# Designing a minibinder against SpoVG

The target is the septation regulator SpoVG from Oscillospiraceae. Its site combines a surface of strands, their adjoining loops and one side of a helix. The binder, 88 residues long, meets it mainly with helices 1 and 3.

Target sequence: MNITSIKIKKFATEGKMRAIASITIDDCFAIHDVKVIENNGKVFVAMPNKRLKDGTFKDVAHPINIETRKLIEDAVIEAYNNAEAEE

Starting binder: GGGEEEEEEEQRVAMIVAAMDLAESFIENGGSAEAFLKKLKRKSRSMASKMGVSNPKAFFADFKRAAIDVLYFLLRSPDDPIIQELMQ

A model of the two together, with the target as the first chain:
Amino acid sequence: MNITSIKIKKFATEGKMRAIASITIDDCFAIHDVKVIENNGKVFVAMPNKRLKDGTFKDVAHPINIETRKLIEDAVIEAYNNAEAEE
Amino acid sequence: GGGEEEEEEEQRVAMIVAAMDLAESFIENGGSAEAFLKKLKRKSRSMASKMGVSNPKAFFADFKRAAIDVLYFLLRSPDDPIIQELMQ
């Protein structure tokens, strides 16, 4: 499994949510609304989700093994670090 | 207009940031899974109250999962005993 494309919208503001990413897997499957959150110099890649009626959040797409998780995280973080902020 | 959707997004981000704070502190300071869960429960009650959630027990489960995902990400070690204990 390969991440074949990443589109990053990196925010210019100082908020905790730093970017939104769209990734393409094997040139044939896209995942939108992957989020980059920064806190205390640490970066976390949050999977896309929906809000349920009881106030909880459910991931609509997520990796189910560590190799896939690292592959997605590393690709998104690299793209985030190379992206210029947008207004 | 749009304030409700923006507020829901801010609440999710706040939950994740709180999970990051607790996970980072746990990694730096150590401790037992039990002690970590107590801190999660305390923070979860505070956030659920402020957010007016209708199902605090489900919110805690969601917050705990977020904290475990953050630990997984920060530790880069799926075999860490604390992650395994927390997932049970």

All structures and changes in binding described here are computed, not measured. Each mutant is built on the current lead, the best design so far, and compared with it. Swaps and position numbers refer to the binder, and target residues are marked as such.

## Position 73 and the strand face

The first mutant swaps E to D at position 8, F to L at 73 and P to D at 78. Binder E8 rests on target R51, F73 on target V43, F44, E73 and I77, and P78 on target I66. In the model the complex is stabilized, and this mutant becomes the current lead. D8 adds a salt bridge to target R51, L73 keeps its neighbors except target V43, and D78 stays on target I66. The new charge pair may help, but no swap is tested alone.

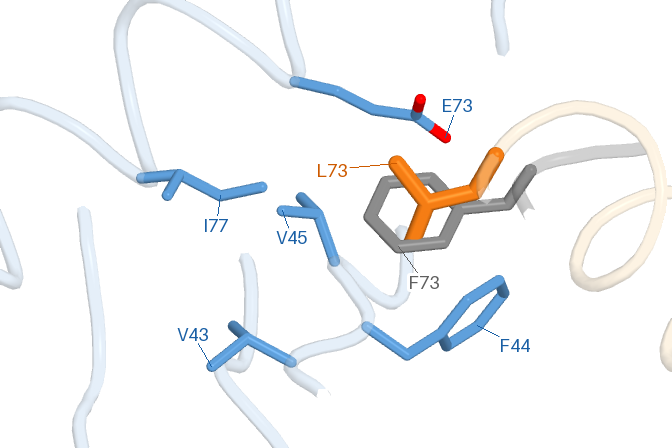
F to L at position 73 near target V43, F44, E73 and I77, with the old side chain gray, the new one orange and target residues blue. Here and below, any dashes link polar atoms that lie close in one sampled model; the text follows the consensus of the predictions, so the two can differ.

Next come M to L at position 20, D to E at 21 and L to H at 73. M20 lies across target N39, K42 and F44, D21 hydrogen-bonds to target N39 and N40, and L73 touches target F44, E73 and I77. Of the two designs, the current lead is the better predicted binder. H73 gains hydrogen bonds to target E73 and the V43 backbone, but L20 reaches only target F44 and E21 loses target N40. Those helix 1 losses may outweigh the gain.

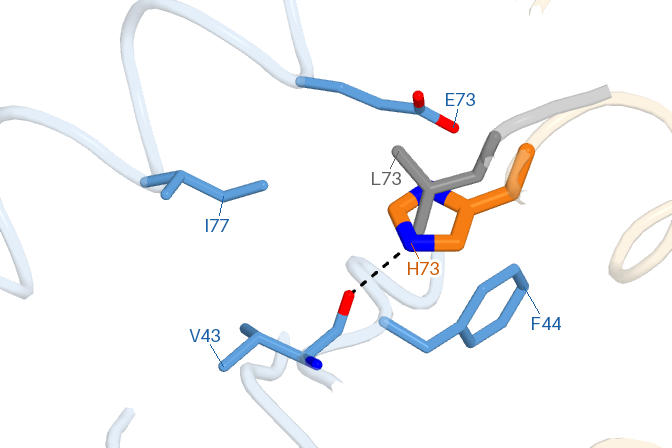
L to H at position 73, beside target V43, F44, E73 and I77.

Another mutant pairs R to H at position 12 with L to S at 73, again replacing the leucine against target F44. R12 packs against target N49 and F57, bonds to the target M47 backbone and pairs with target D59. Predicted engagement improves, and both swaps are carried forward. H12 gives up the backbone bond and salt bridge but keeps the packing and hydrogen-bonds to target N49. S73 still touches target F44 and bonds to target E73. Compact polar side chains seem to suit these spots, though the credit is shared.

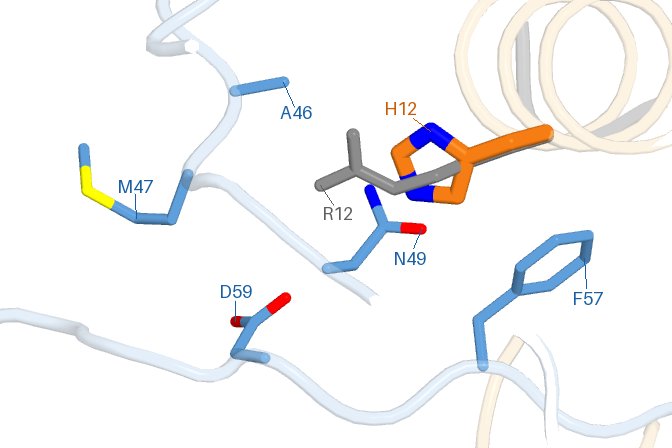
R to H at position 12, among target M47, N49, F57 and D59.

## Helix 1 along the strands

The swaps D to F at position 8, E to M at 9 and M to F at 20 replace the salt bridge to target R51, a contact with target M17 and K35, and the methionine over target F44. The modeled complex is strongly destabilized. F8 and M9 keep the old neighbors and F20 adds target V43, but the salt bridge is gone. Removing acids beside basic target residues may be costly, as may a rigid ring at position 20.

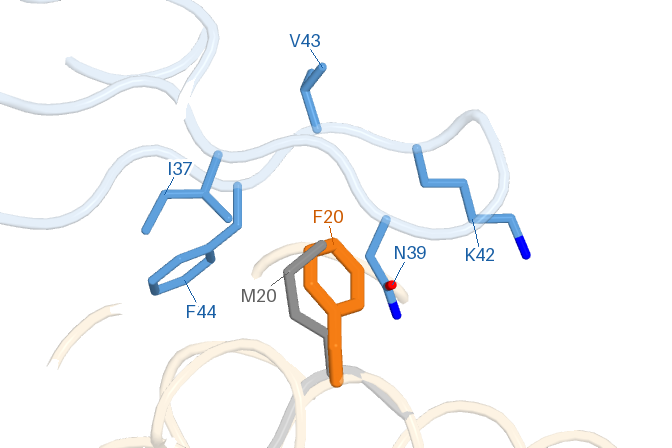
M to F at position 20, against target N39, K42, V43 and F44.

The next mutant has D to Y at position 8, Q to N at 11 and V to I at 17. D8 and Q11 both hold target R51, while V17 touches target K16. The prediction favors the current lead over this mutant. Y8 bonds to target N49 and the K50 and R51 backbone, and I17 extends to target I37 and N39. However, the salt bridge disappears and the shorter N11 no longer reaches target R51. Wider contact apparently does not make up for this.

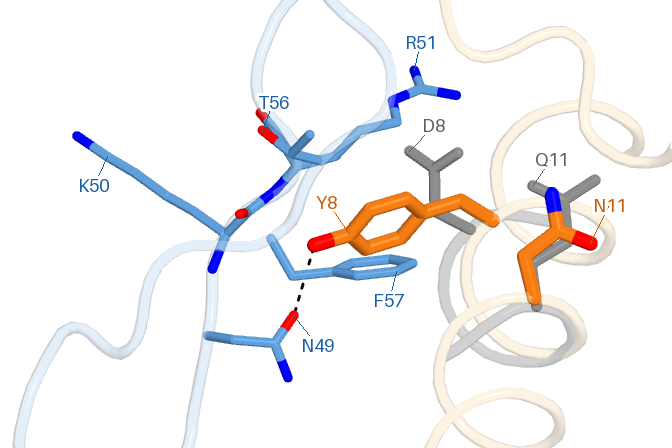
D to Y at position 8 and Q to N at 11, near target N49, K50, R51 and F57.

M to I at position 20 comes with A to Q at 58 and S to E at 73. M20 spans target N39, K42 and F44, A58 only grazes target D54 and T56, and S73 bonds to target E73. Computed binding is weaker. Q58 settles on target T56, but I20 loses target K42, and the new glutamate sits near target E73 and D74. Repulsion between these acids is a plausible contributor.

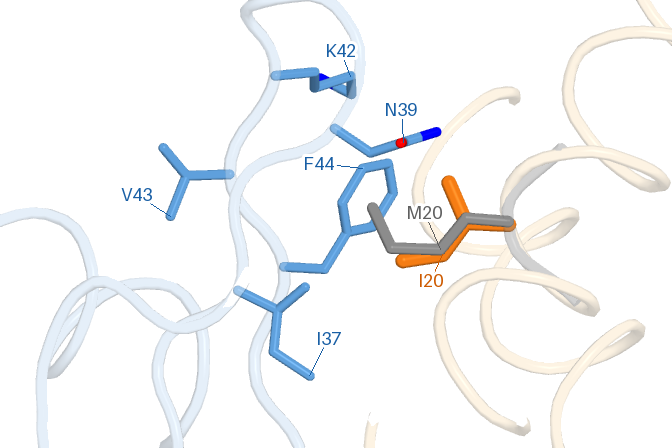
M to I at position 20, with target I37, N39, K42 and F44.

## The polar rim and hydrophobic center

This mutant combines D to L at position 21, D to Q at 62 and D to Q at 69. The aspartates engage, respectively, target N39 and N40, the target F57 backbone, and target F44 and R69. When modeled, the complex is essentially unaffected, so the current lead stays. L21 loses its hydrogen bonds and Q69 the salt bridge to target R69, while Q62 adds packing on target T56 and F57. The lost bonds may matter little, or the effects may cancel.

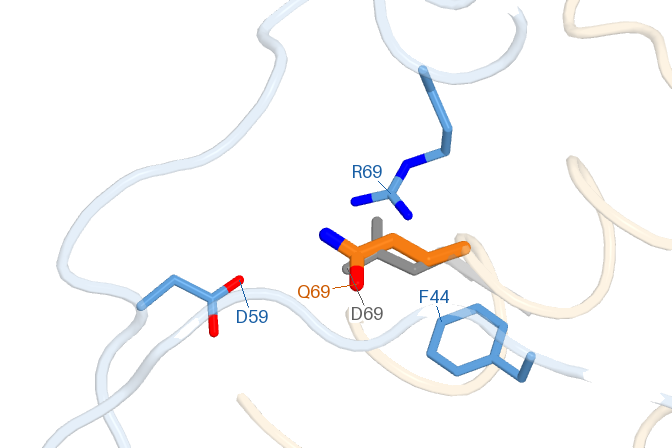
D to Q at position 69, near target F44, D59 and R69.

The following swaps are V to I at position 13, M to G at 20 and E to R at 24. V13 touches target M17, M20 covers target F44 and its neighbors, and E24 lies against target K42. The current lead is by far the better predicted binder. I13 shifts to target K16 and I37, G20 hardly reaches target F44, and binder D69 and S73 also lose that ring. Glycine probably leaves a hollow and loosens the helix, while R24 puts positive charge beside target K42.

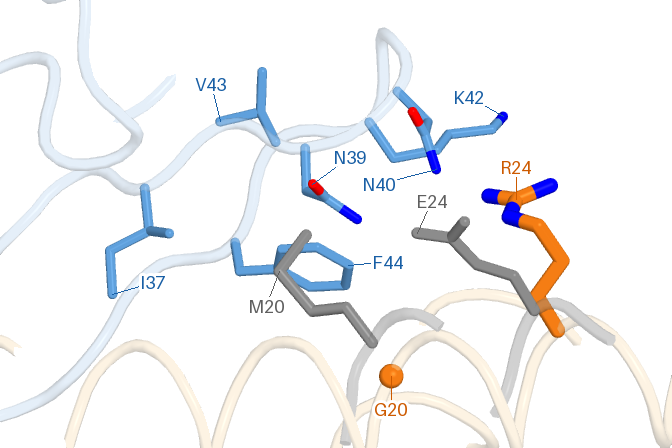
M to G at position 20 and E to R at 24, facing target N39, N40, K42 and F44.

A single swap, E to K at position 9, reverses a charge that rests against target M17 and K35. Predicted engagement is comparable, and the swap is not kept. K9 only brushes target K35, which suggests that this position contributes little.

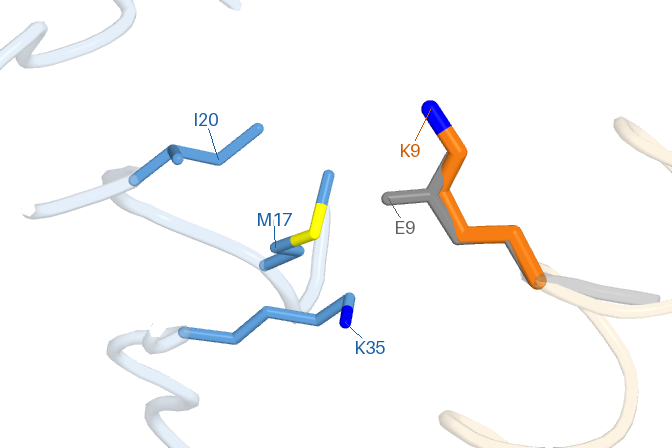
E to K at position 9, near target M17, I20 and K35.

D to N at position 21 and D to L at 69 alter the hydrogen bonds to target N39 and N40 and the salt bridge to target R69. The modeled complex is about as stable as before, and the current lead stands. N21 keeps the bonds, and L69 packs against target F44 and R69 without a charge. As with glutamine at 69, the salt bridge appears dispensable.

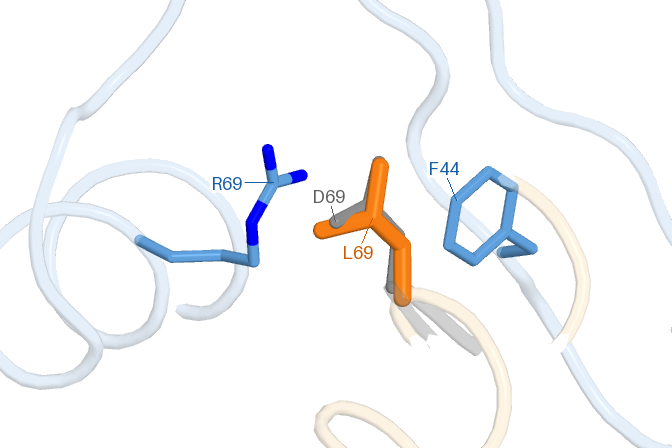
D to L at position 69, beside target F44 and R69.

Next are I to F at position 16, D to N at 69 and S to T at 73. I16 sits on target I37 and F44, while D69 and S73 flank that same ring and engage target R69 and E73, respectively. The mutant is predicted to bind far more weakly than the current lead. F16 adds target A46, N69 bonds to target R69 but leaves F44, and T73 keeps serine's contacts. Binder M20 loses target K42, and binder R76 its salt bridge to target E73. The larger ring may crowd the center and displace its neighbors.

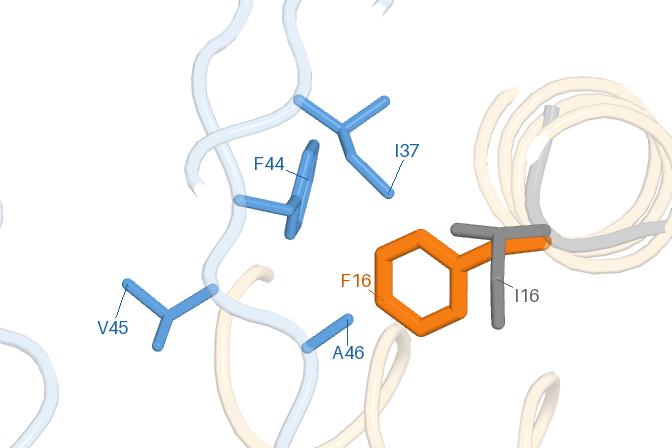
I to F at position 16, against target I37, F44 and A46.

## Helix 3 and the loop beyond it

Here the swaps are D to Q at position 62, S to T at 73 and D to R at 78. D62 bonds to the target F57 backbone, S73 bonds to target E73, and D78 touches target I66. Computed engagement is similar, and nothing is carried forward. Q62 adds packing on target T56 and F57, T73 keeps the hydrogen bond, and R78 stays on target I66. Threonine seems tolerated, making it an unlikely sole cause of the previous loss.

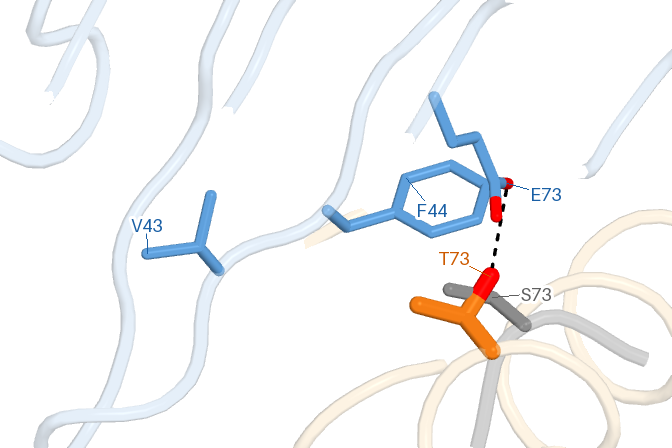
S to T at position 73, near target V43, F44 and E73.

D to N at position 62, made alone, removes the charge from the residue bonded to the target F57 backbone. The modeled complex is stabilized, and this mutant becomes the current lead. N62 keeps the bond and packs against target T56 and F57. A neutral amide may sit more easily there than an acid. Glutamine made the same contacts without a net gain, so either length matters or its companion swaps masked a benefit.

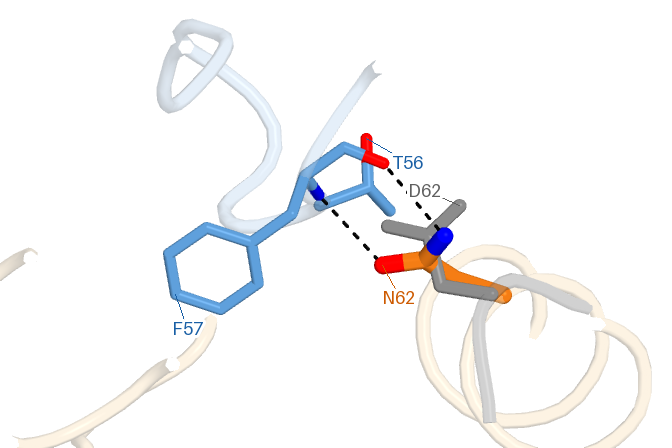
D to N at position 62, beside target T56 and F57.

The next mutant carries E to Q at position 4, F to L at 26 and Y to R at 72. E4 and F26 have no lasting contact with the target, and Y72 only skims target I66 and R69. The mutant is the better predicted binder, and all three swaps are kept. Q4 and L26 remain out of contact, R72 sits near the like charge of target R69, and binder E24 gains a hydrogen bond to target N39. These contacts do not readily explain the improvement.

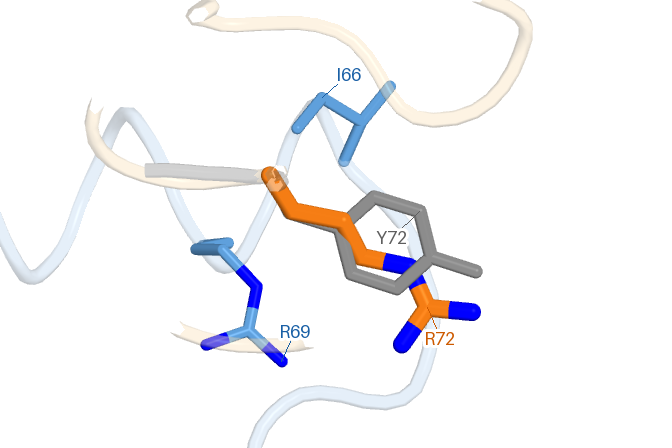
Y to R at position 72, near target I66 and R69.

## Contacts with target R51 and the target helix

D to N at position 8, R to E at 76 and D to I at 78 change both ends of the interface. D8 pairs with target R51 and D78 touches target I66. R76 forms salt bridges with target E73 and D74, and both packs on and makes a backbone hydrogen bond with target K70. Predicted engagement drops sharply. N8 and I78 keep their packing, but the salt bridge to target R51 is lost and E76 has no stable contact. The acidic patch probably repels E76, though the loss at position 8 may share the blame.

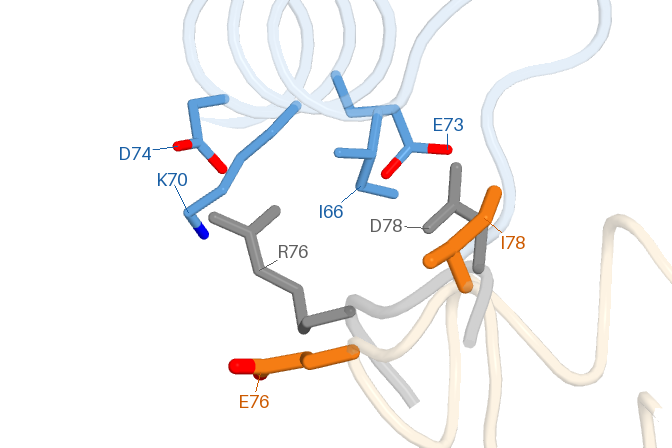
R to E at position 76 and D to I at 78, along target I66, K70, E73 and D74.

Q to I at position 11 replaces a side chain that hydrogen-bonds to target R51. In the model the complex is little affected, and the current lead stays. I11 packs on target F57 instead, apparently an even trade. This suggests the same lost bond was not the main problem in the earlier N11 mutant.

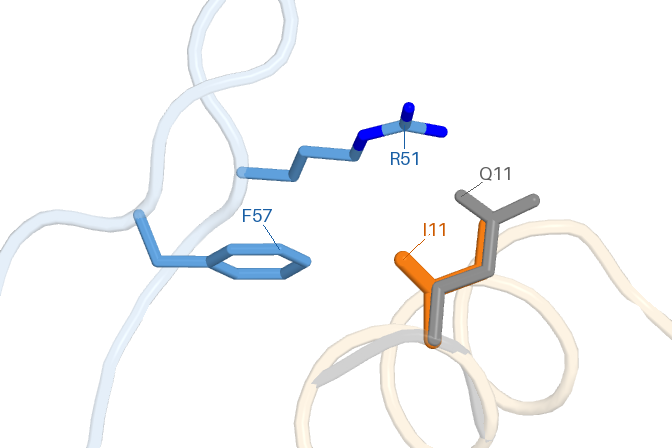
Q to I at position 11, near target R51 and F57.

D to E at position 8 and S to Q at 73 lengthen the residues that engage target R51 and target E73. Of the two designs, the prediction favors the current lead. E8 keeps the salt bridge, while Q73 trades the bond to target E73 for bonds to the target V43 and V45 backbone. Binder Q11 and H12 lose their hydrogen bonds to target R51 and N49. The longer side chains may shift the binder's seating.

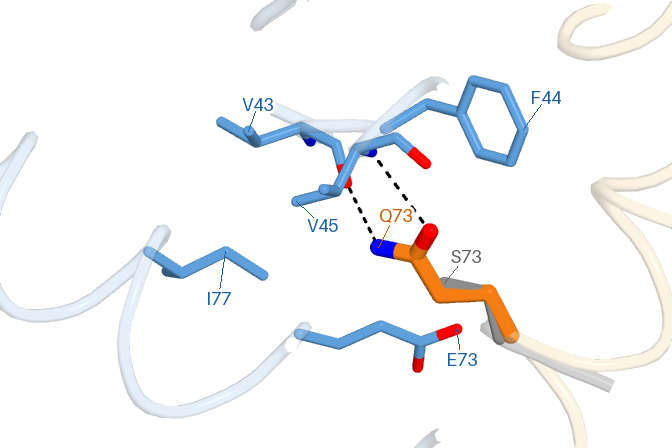
S to Q at position 73, among target V43, F44, V45 and E73.

## What the target wants

The best design overall is the mutant that introduced Q4, L26 and R72, which also carries D8, H12, N62, S73 and D78. It is predicted to bind far better than the start, with a confidently modeled interface.

Final binder: GGGQEEEDEEQHVAMIVAAMDLAESLIENGGSAEAFLKKLKRKSRSMASKMGVSNPKAFFANFKRAAIDVLRSLLRSDDDPIIQELMQ

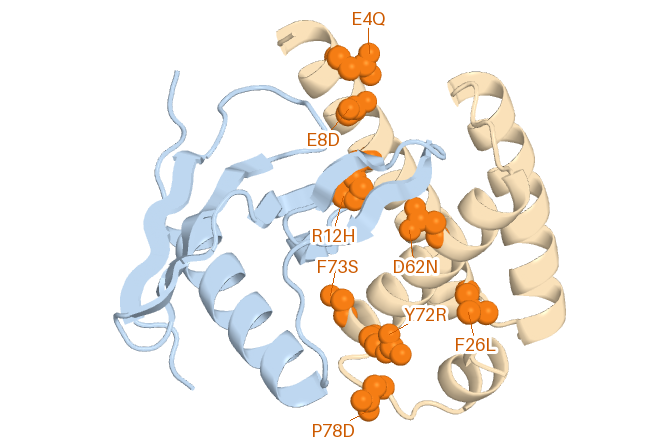
The final complex, with the target pale blue, the binder pale orange and side chains that differ from the start as orange spheres.

The predictions favor a hydrophobic center on target I37 and F44, supplied by binder I16, M20 and V70. Flexible methionine looks best at position 20, since mutants with L, I, F or G there all fare worse, although always alongside other swaps.

Around that center, they favor a short acid at position 8 for target R51, histidine at 12 for target N49 and F57, and asparagine at 62 for target T56 and F57, the only gain traced to a single swap. The target helix appears to want a small hydroxyl side chain at 73 and arginine at 76, facing target E73 and D74. Positions 9, 11, 21, 69 and 78 look more permissive.

The predictions argue against acids at 73 or 76, aromatic bulk at 16 or 20, glycine at 20 and loss of the charge at 8. Added contacts alone are a poor guide to predicted binding at this site.